# Shaping a nanobody against a DUF4440 domain-containing protein

Target protein: MRLLLLVTASLLASRALSQTPTAPPPPPAPVDIVKLEQNLWTTMAEGDFAAVHALFTPDFIQVDKHIQALDTLLITLKHCKLESYELRDLQVRILTPDSALTAYHVVNTFNCGTSDKPSLMNNDNNSVTVWVRQPKSGSWLAQAHTETPAKP

Starting nanobody: QVQLQESGGGSVQPGGSLTLSCAASGYTNSIFVMGWFRQAPGKENEGVAAIVLGDGSTTYADSVKGRFTISRDNAKDTVYLRMNSLKPEDTAIYYCASGRIFLLKPEYFDYWGQGTQVTVSS

Modelled complex:
Amino acid sequence: MRLLLLVTASLLASRALSQTPTAPPPPPAPVDIVKLEQNLWTTMAEGDFAAVHALFTPDFIQVDKHIQALDTLLITLKHCKLESYELRDLQVRILTPDSALTAYHVVNTFNCGTSDKPSLMNNDNNSVTVWVRQPKSGSWLAQAHTETPAKP
Amino acid sequence: QVQLQESGGGSVQPGGSLTLSCAASGYTNSIFVMGWFRQAPGKENEGVAAIVLGDGSTTYADSVKGRFTISRDNAKDTVYLRMNSLKPEDTAIYYCASGRIFLLKPEYFDYWGQGTQVTVSS
Repeated sequence: MRLLLLVTASLLASRALSQTPTAPPPPPAPVDIVKLEQNLWTTMAEGDFAAVHALFTPDFIQVDKHIQALDTLLITLKHCKLESYELRDLQVRILTPDSALTAYHVVNTFNCGTSDKPSLMNNDNNSVTVWVRQPKSGSWLAQAHTETPAKP
Repeated sequence: QVQLQESGGGSVQPGGSLTLSCAASGYTNSIFVMGWFRQAPGKENEGVAAIVLGDGSTTYADSVKGRFTISRDNAKDTVYLRMNSLKPEDTAIYYCASGRIFLLKPEYFDYWGQGTQVTVSS
């Protein structure tokens, strides 16, 4: 009749060891999604495409008239300089503790030529960017970006 | 509206040469990439060559490298395809196209010309 008590004592010890209290993880530091969006545009304007690449998830897509993977977008943009941009009416929606989106109106100019023979691409878009926190690094990266002409 | 007009097609013997031209008109200040595509009977539309108008960067299909040269004259809003050492398999309708994405895939080109026939036969 005493053998059952020894077995239950072993199981209780195993459960006690498996339930060693760990401190709950600290709450995530507040993320400034507005600054994430502003830094994306500043980094684009600086023209360091390695730095630009690092702001996006590997599975990033851009949706405009086309659906483009990151490498498709960047192989094209490497031939251009972002000469001006303005973000207007920037709004943030927190979707989860690890995801957010921005929505804004952007007016920008790319020069895909030279200063002597400019090839200007003027854009006037409503845009969304989806930002996600990476599980391992904790960094926030852009996973999706949309561009829709603001005027017909 | 961007409009594209091809010219320079025709018939040649194997080993011959042709130069195609594509003149762009309309609202061309937003054109970034121009390219050439071709479609042979019963085949899919295939990218041939493309050029970034601003910096002159080029890309070619493997089947035409070393034989075809794409070039631009931005003062005339015109792109050329010089085709040398032509083979019977180069026989196709050749289309000029323009867009904003520098890849030889037809889905990335937004404006298209009517096409010009190139025939290579003995």

The site combines a helical stretch of the target (Thr72 to His79), a strand (Leu120 to Asn123) and loops carrying Lys65, His66 and Cys112. Numbering runs sequentially along each chain, without an antibody scheme.

All structures and outcomes here are computed, and none has been tested experimentally. Each variant changes the nanobody and is compared with the reference, the best design so far, initially the starting one.

## Variant 1

What comes of glutamine in place of Val52, histidine in place of Ser57 and threonine in place of Phe102?

Predicted binding is greatly reduced. Val52 and Phe102 rest against the target's His79, with Ser57 at its edge, so polar replacements may strip away its nonpolar cover. No reliable pose emerges to confirm this.

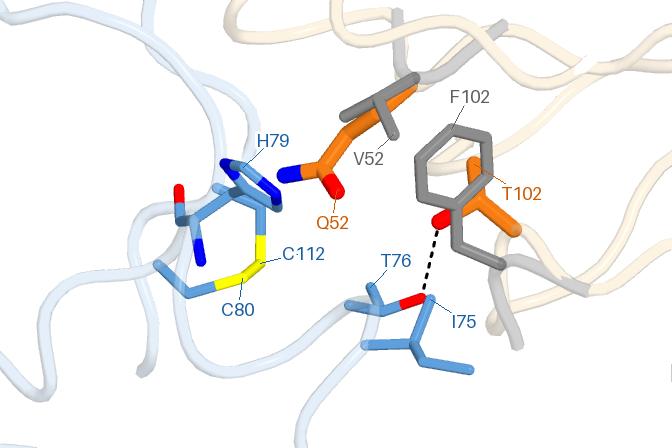
Gln52 and Thr102 near target Thr76 and His79, with old side chains gray, new ones orange and target residues blue. The close-ups each come from a single predicted structure, whose polar contacts are dashed; the discussion ignores those that don't recur across predictions.

## Variant 2

How does the nanobody fare with isoleucine in place of Ser30, tyrosine in place of Glu107 and leucine in place of Asp110?

It comes out behind in the prediction, with its placement uncertain. Ser30 and Glu107 only graze the target, but Asp110 forms a salt bridge with target Lys65 that uncharged leucine cannot make.

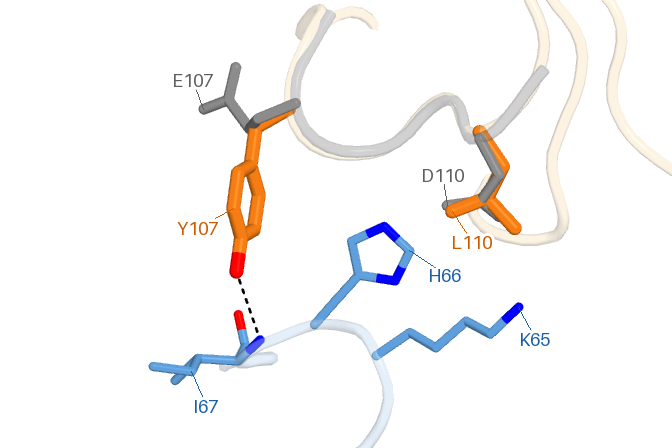
Tyr107 and Leu110 near target Lys65 and His66.

## Variant 3

What about glycine in place of both Ser30 and Asp55, with phenylalanine in place of Leu103?

Affinity is expected to fall sharply, and no dependable pose is found. Glycine cannot reproduce Asp55's side-chain contact with target His79, while phenylalanine may fit poorly where Leu103 meets target Thr72.

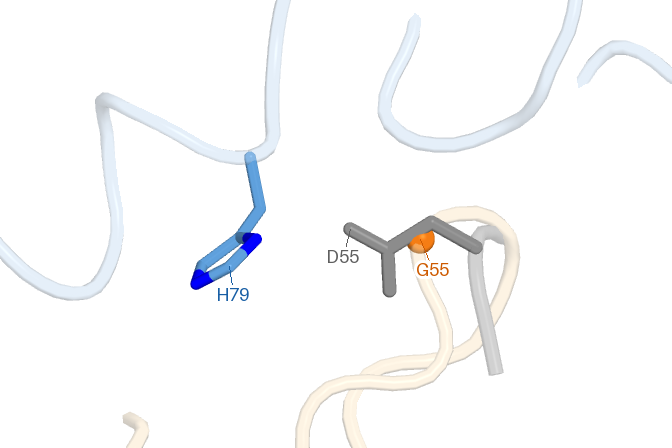
Gly55 near target His79.

## Variant 4

What follows from aspartate in place of Gly54 and asparagine in place of Asp55?

The pair is predicted to weaken binding greatly, leaving the complex ill-defined. Gly54 skims the target's Cys112 loop, where a side chain may lack room, and asparagine removes the charge from a hydrogen-bond partner of target His79.

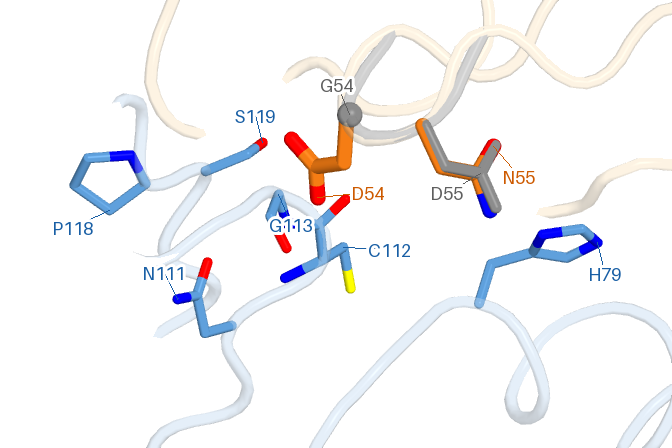
Asp54 and Asn55, laid onto the reference pose, near target His79, Cys112 and Gly113.

## Variant 5

What is the effect of asparagine in place of Ser30, glutamine in place of Asp55 and proline in place of Asp110?

This variant falls far behind in the prediction and has no trustworthy pose. It gives up the acids that engage target His79 and Lys65, though neither loss is tested alone.

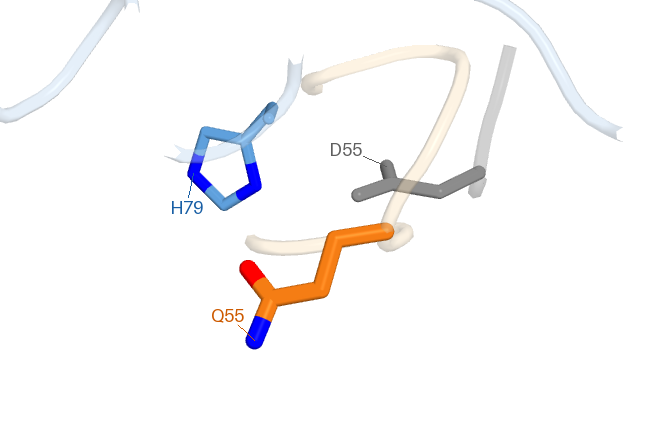
Gln55 near target His79.

## Variant 6

What does methionine in place of Phe32 do?

It is predicted to strengthen binding, and this becomes the reference. Met32, in CDR1, keeps the ring's contacts with target Thr76, Cys80 and Cys112 but loses His79 and Met121. A flexible, nonpolar side chain may settle here more easily than a rigid ring.

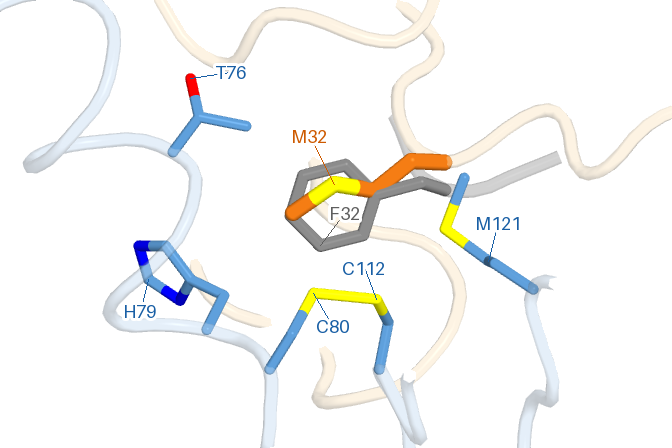
The Phe32-to-methionine change among target Thr76, His79, Cys80, Cys112 and Met121.

## Variant 7

How do tyrosine in place of Gly54, asparagine in place of Phe102 and arginine in place of Tyr108 work out?

Predicted binding drops steeply, with no clear pose. The rings lying against target His79 (Phe102) and against His66 and Thr72 (Tyr108) are gone, and the new tyrosine may crowd the target's Cys112 loop.

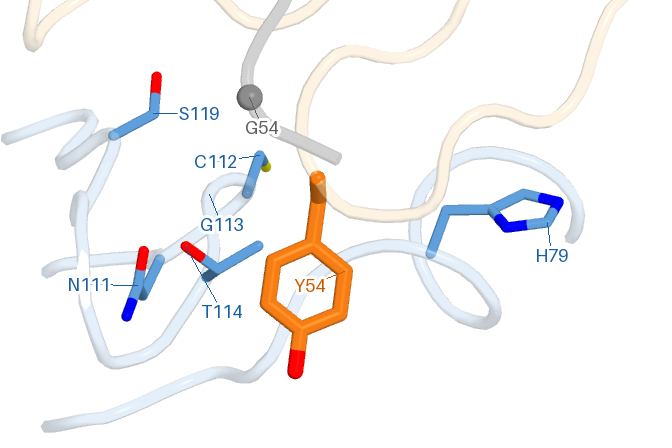
Tyr54 near target Cys112, Gly113 and Ser119.

## Variant 8

What happens with asparagine in place of Gly54 and valine in place of Ile101?

A large loss of affinity is expected, and the placement is unresolved. Asparagine adds bulk beside the target's Cys112 loop, while valine shortens a side chain that reaches target His66 and Gln68.

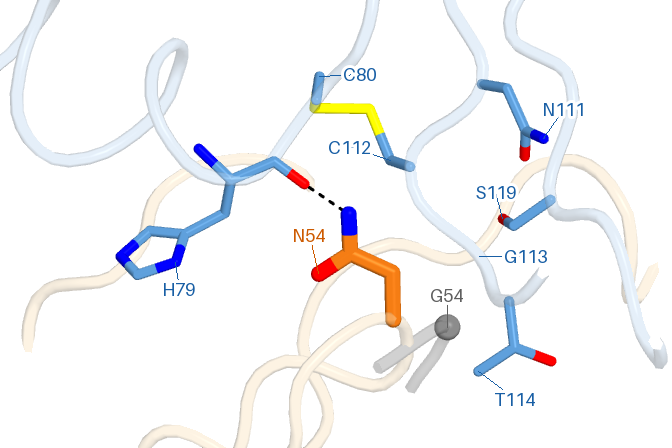
Asn54 near target Cys112, Gly113 and Thr114.

## Variant 9

What results from tyrosine in place of Arg100 and lysine in place of Phe102?

These CDR3 changes are predicted to weaken binding severely and yield no credible pose. Tyrosine may be unable to copy Arg100's hydrogen bond to target Asn123, and lysine puts a charge where a ring lay against target His79.

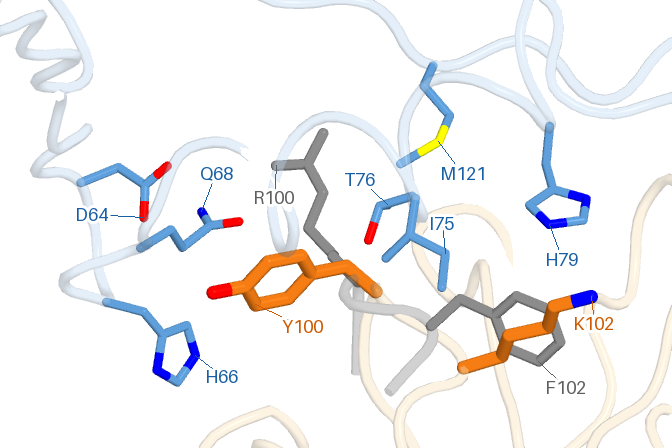
Tyr100 and Lys102, laid onto the reference pose, near target Thr76, His79 and Met121.

## Variant 10

What does histidine in place of Phe102 do alone?

Predicted binding is much reduced, and the pose becomes uncertain. Phe102 lies against target His79 and hydrogen-bonds through its backbone to Thr76. In this reference, a smaller, more polar ring apparently cannot support that arrangement.

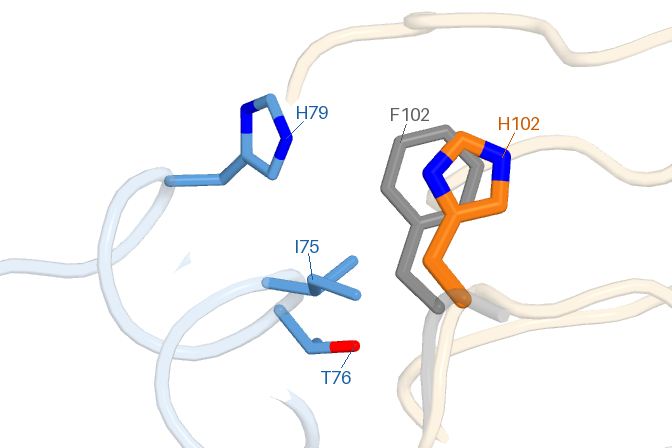
His102 near target Ile75, Thr76 and His79.

## Variant 11

How about leucine in place of Phe102 and valine in place of Leu103?

The variant comes out far behind in the prediction, without a settled pose. Both side chains stay nonpolar but shrink, suggesting that size and shape matter against target His79 and Thr72.

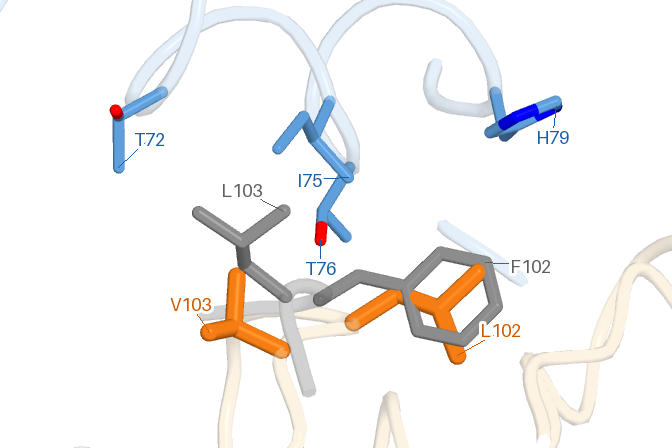
Leu102 and Val103 near target Thr72, Thr76 and His79.

## Variant 12

What does valine in place of Ile101 do by itself?

It is expected to reduce affinity. Isoleucine sits against target His66 and Gln68, whereas the shorter valine only brushes them. The predicted loss is milder than in variant 8, suggesting that Asn54 added to the cost there.

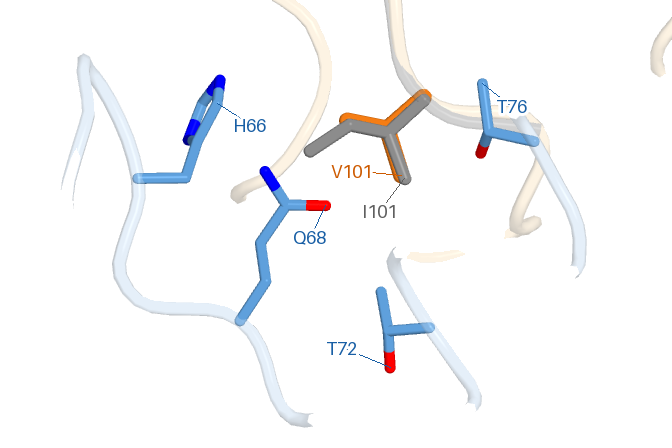
Val101 near target His66 and Gln68.

## Variant 13

What comes of valine in place of Asn29, isoleucine in place of Met32 and histidine in place of Phe102?

Predicted binding is improved, making this the reference. Asn29 had no lasting contact, but Val29 nestles against target Pro118 and Leu120 and forms a backbone-to-backbone hydrogen bond with Leu120. Ile32 keeps target Cys112 and trades Thr76 and Cys80 for Ser119, Leu120 and Met121. Both new side chains branch near the backbone, which may suit lying along a strand.

His102 keeps the backbone bond to target Thr76 but leaves His79. Elsewhere, the nanobody's Ile31 and Asn74 gain backbone hydrogen bonds to target Ser119 and Lys117, while Ser57 loses its bond to target His79 and Ile101 loosens. Since His102 alone fared poorly, the CDR1 changes probably compensate for it or alter its setting.

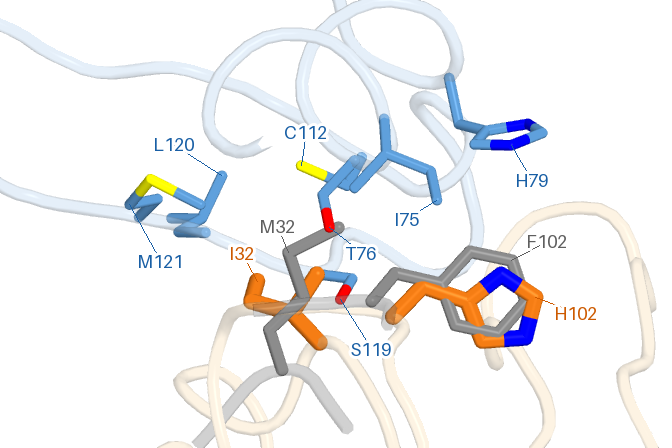
Ile32 and His102 near target Thr76, Cys112, Leu120 and Met121.

## Variant 14

What follows from tyrosine in place of Ile31 and leucine in place of Gly54?

Expected affinity falls a long way, and no firm pose remains. Added bulk could disturb Ile31's backbone hydrogen bond to target Ser119 or crowd target Cys112 and Gly113.

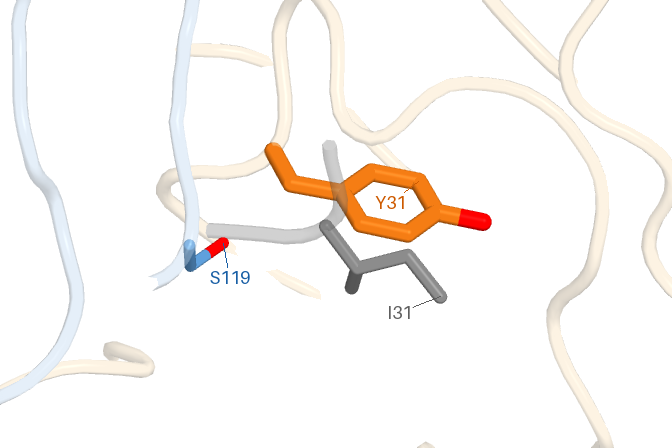
Tyr31 near target Ser119.

## Variant 15

What is the effect of leucine in place of Val29?

It is predicted to weaken binding greatly. The backbone bond to target Leu120 survives, but the packing against Pro118 and Leu120 disappears. Ile32 also loses target Leu120 and Met121, and Glu107 loses target His66. Valine's compact shape seems to seat the whole loop.

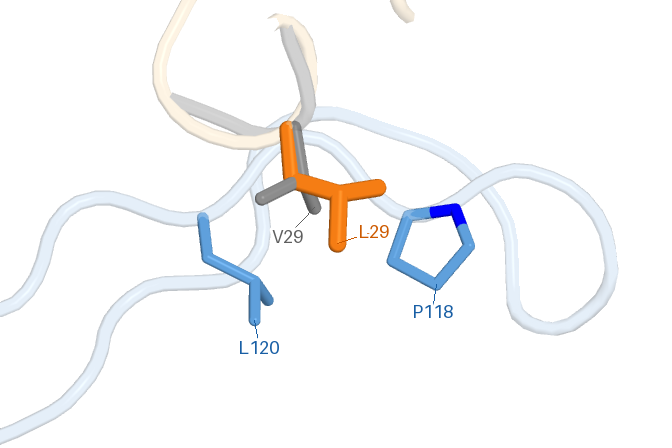
Leu29 near target Pro118 and Leu120.

## Variant 16

How do tyrosine in place of Ile32, asparagine in place of Asp55 and threonine in place of Ile101 fare?

They land far behind in the prediction, with no convincing pose. Ile101 now makes little contact, so likelier causes are a bulky ring beside target Cys112 and Met121 or the lost charge beside target His79.

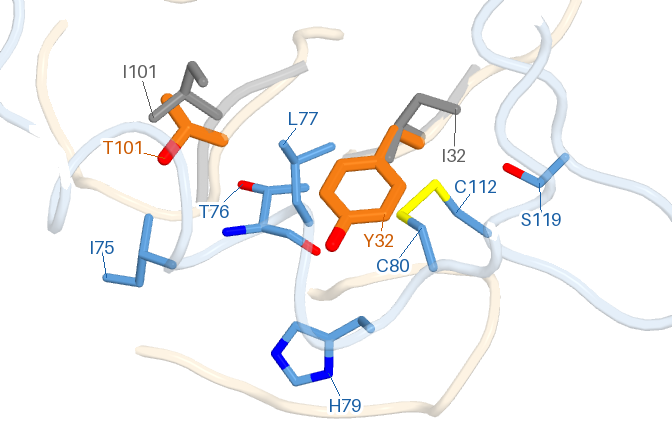
Tyr32 and Thr101, laid onto the reference pose, near target Thr76, His79 and Cys112.

## Variant 17

What happens with isoleucine in place of Leu53 and tyrosine in place of Phe109?

The pair is expected to enhance affinity and is kept. Neither position holds a lasting target contact before or after, so any effect is presumably indirect. His102 gains packing and a further hydrogen bond with target Thr76, Ser57 regains its bond to target His79, and Arg100 loses a backbone bond to target Thr76.

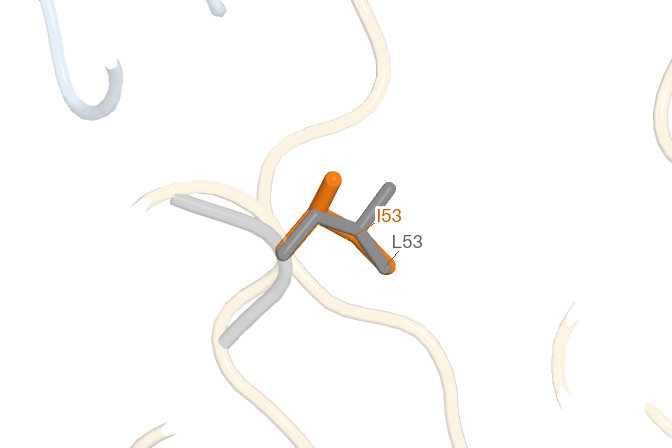
The Leu53-to-isoleucine change, with no target residue close enough to draw.

## What this target wants

Variant 17 is the best overall, far ahead of the start in the prediction and with a confidently modelled interface. It carries Val29, Ile32, Ile53, His102 and Tyr109.

Its sequence: QVQLQESGGGSVQPGGSLTLSCAASGYTVSIIVMGWFRQAPGKENEGVAAIVIGDGSTTYADSVKGRFTISRDNAKDTVYLRMNSLKPEDTAIYYCASGRIHLLKPEYYDYWGQGTQVTVSS

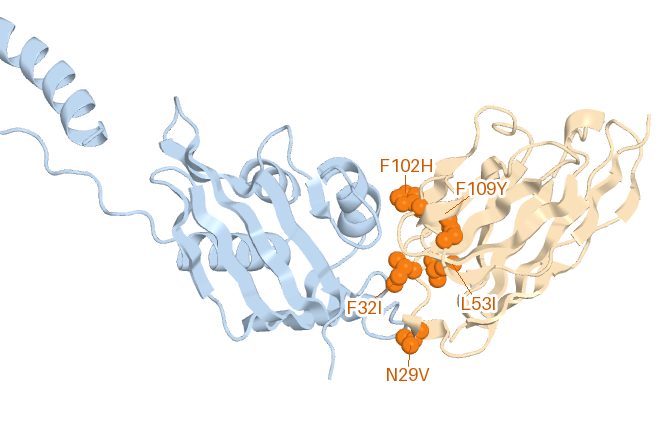
The final complex, target pale blue and nanobody pale orange, with changed side chains as orange spheres.

The predictions favor compact, branched, nonpolar side chains in CDR1, with Val29 and Ile32 against the target's Pro118-to-Met121 stretch and Ile31's backbone bonded to its Ser119. In CDR2, they favor Val52, acidic Asp55 and small, polar Ser57 around target His79.

In CDR3, the favored design pairs Arg100 with target Met121 to Asn123, Leu103 with Ile75, Glu107 and Tyr108 with His66, and acidic Asp110 with Lys65. Position 102 seems to need a ring against the target helix, with histidine succeeding only alongside the CDR1 changes.

The predictions argue against leucine at 29 and, in the setting tested, valine at 101. Adding a side chain at 54 or removing the acid at 55 or 110 also looks unfavorable, though these were tried only in combination with other changes.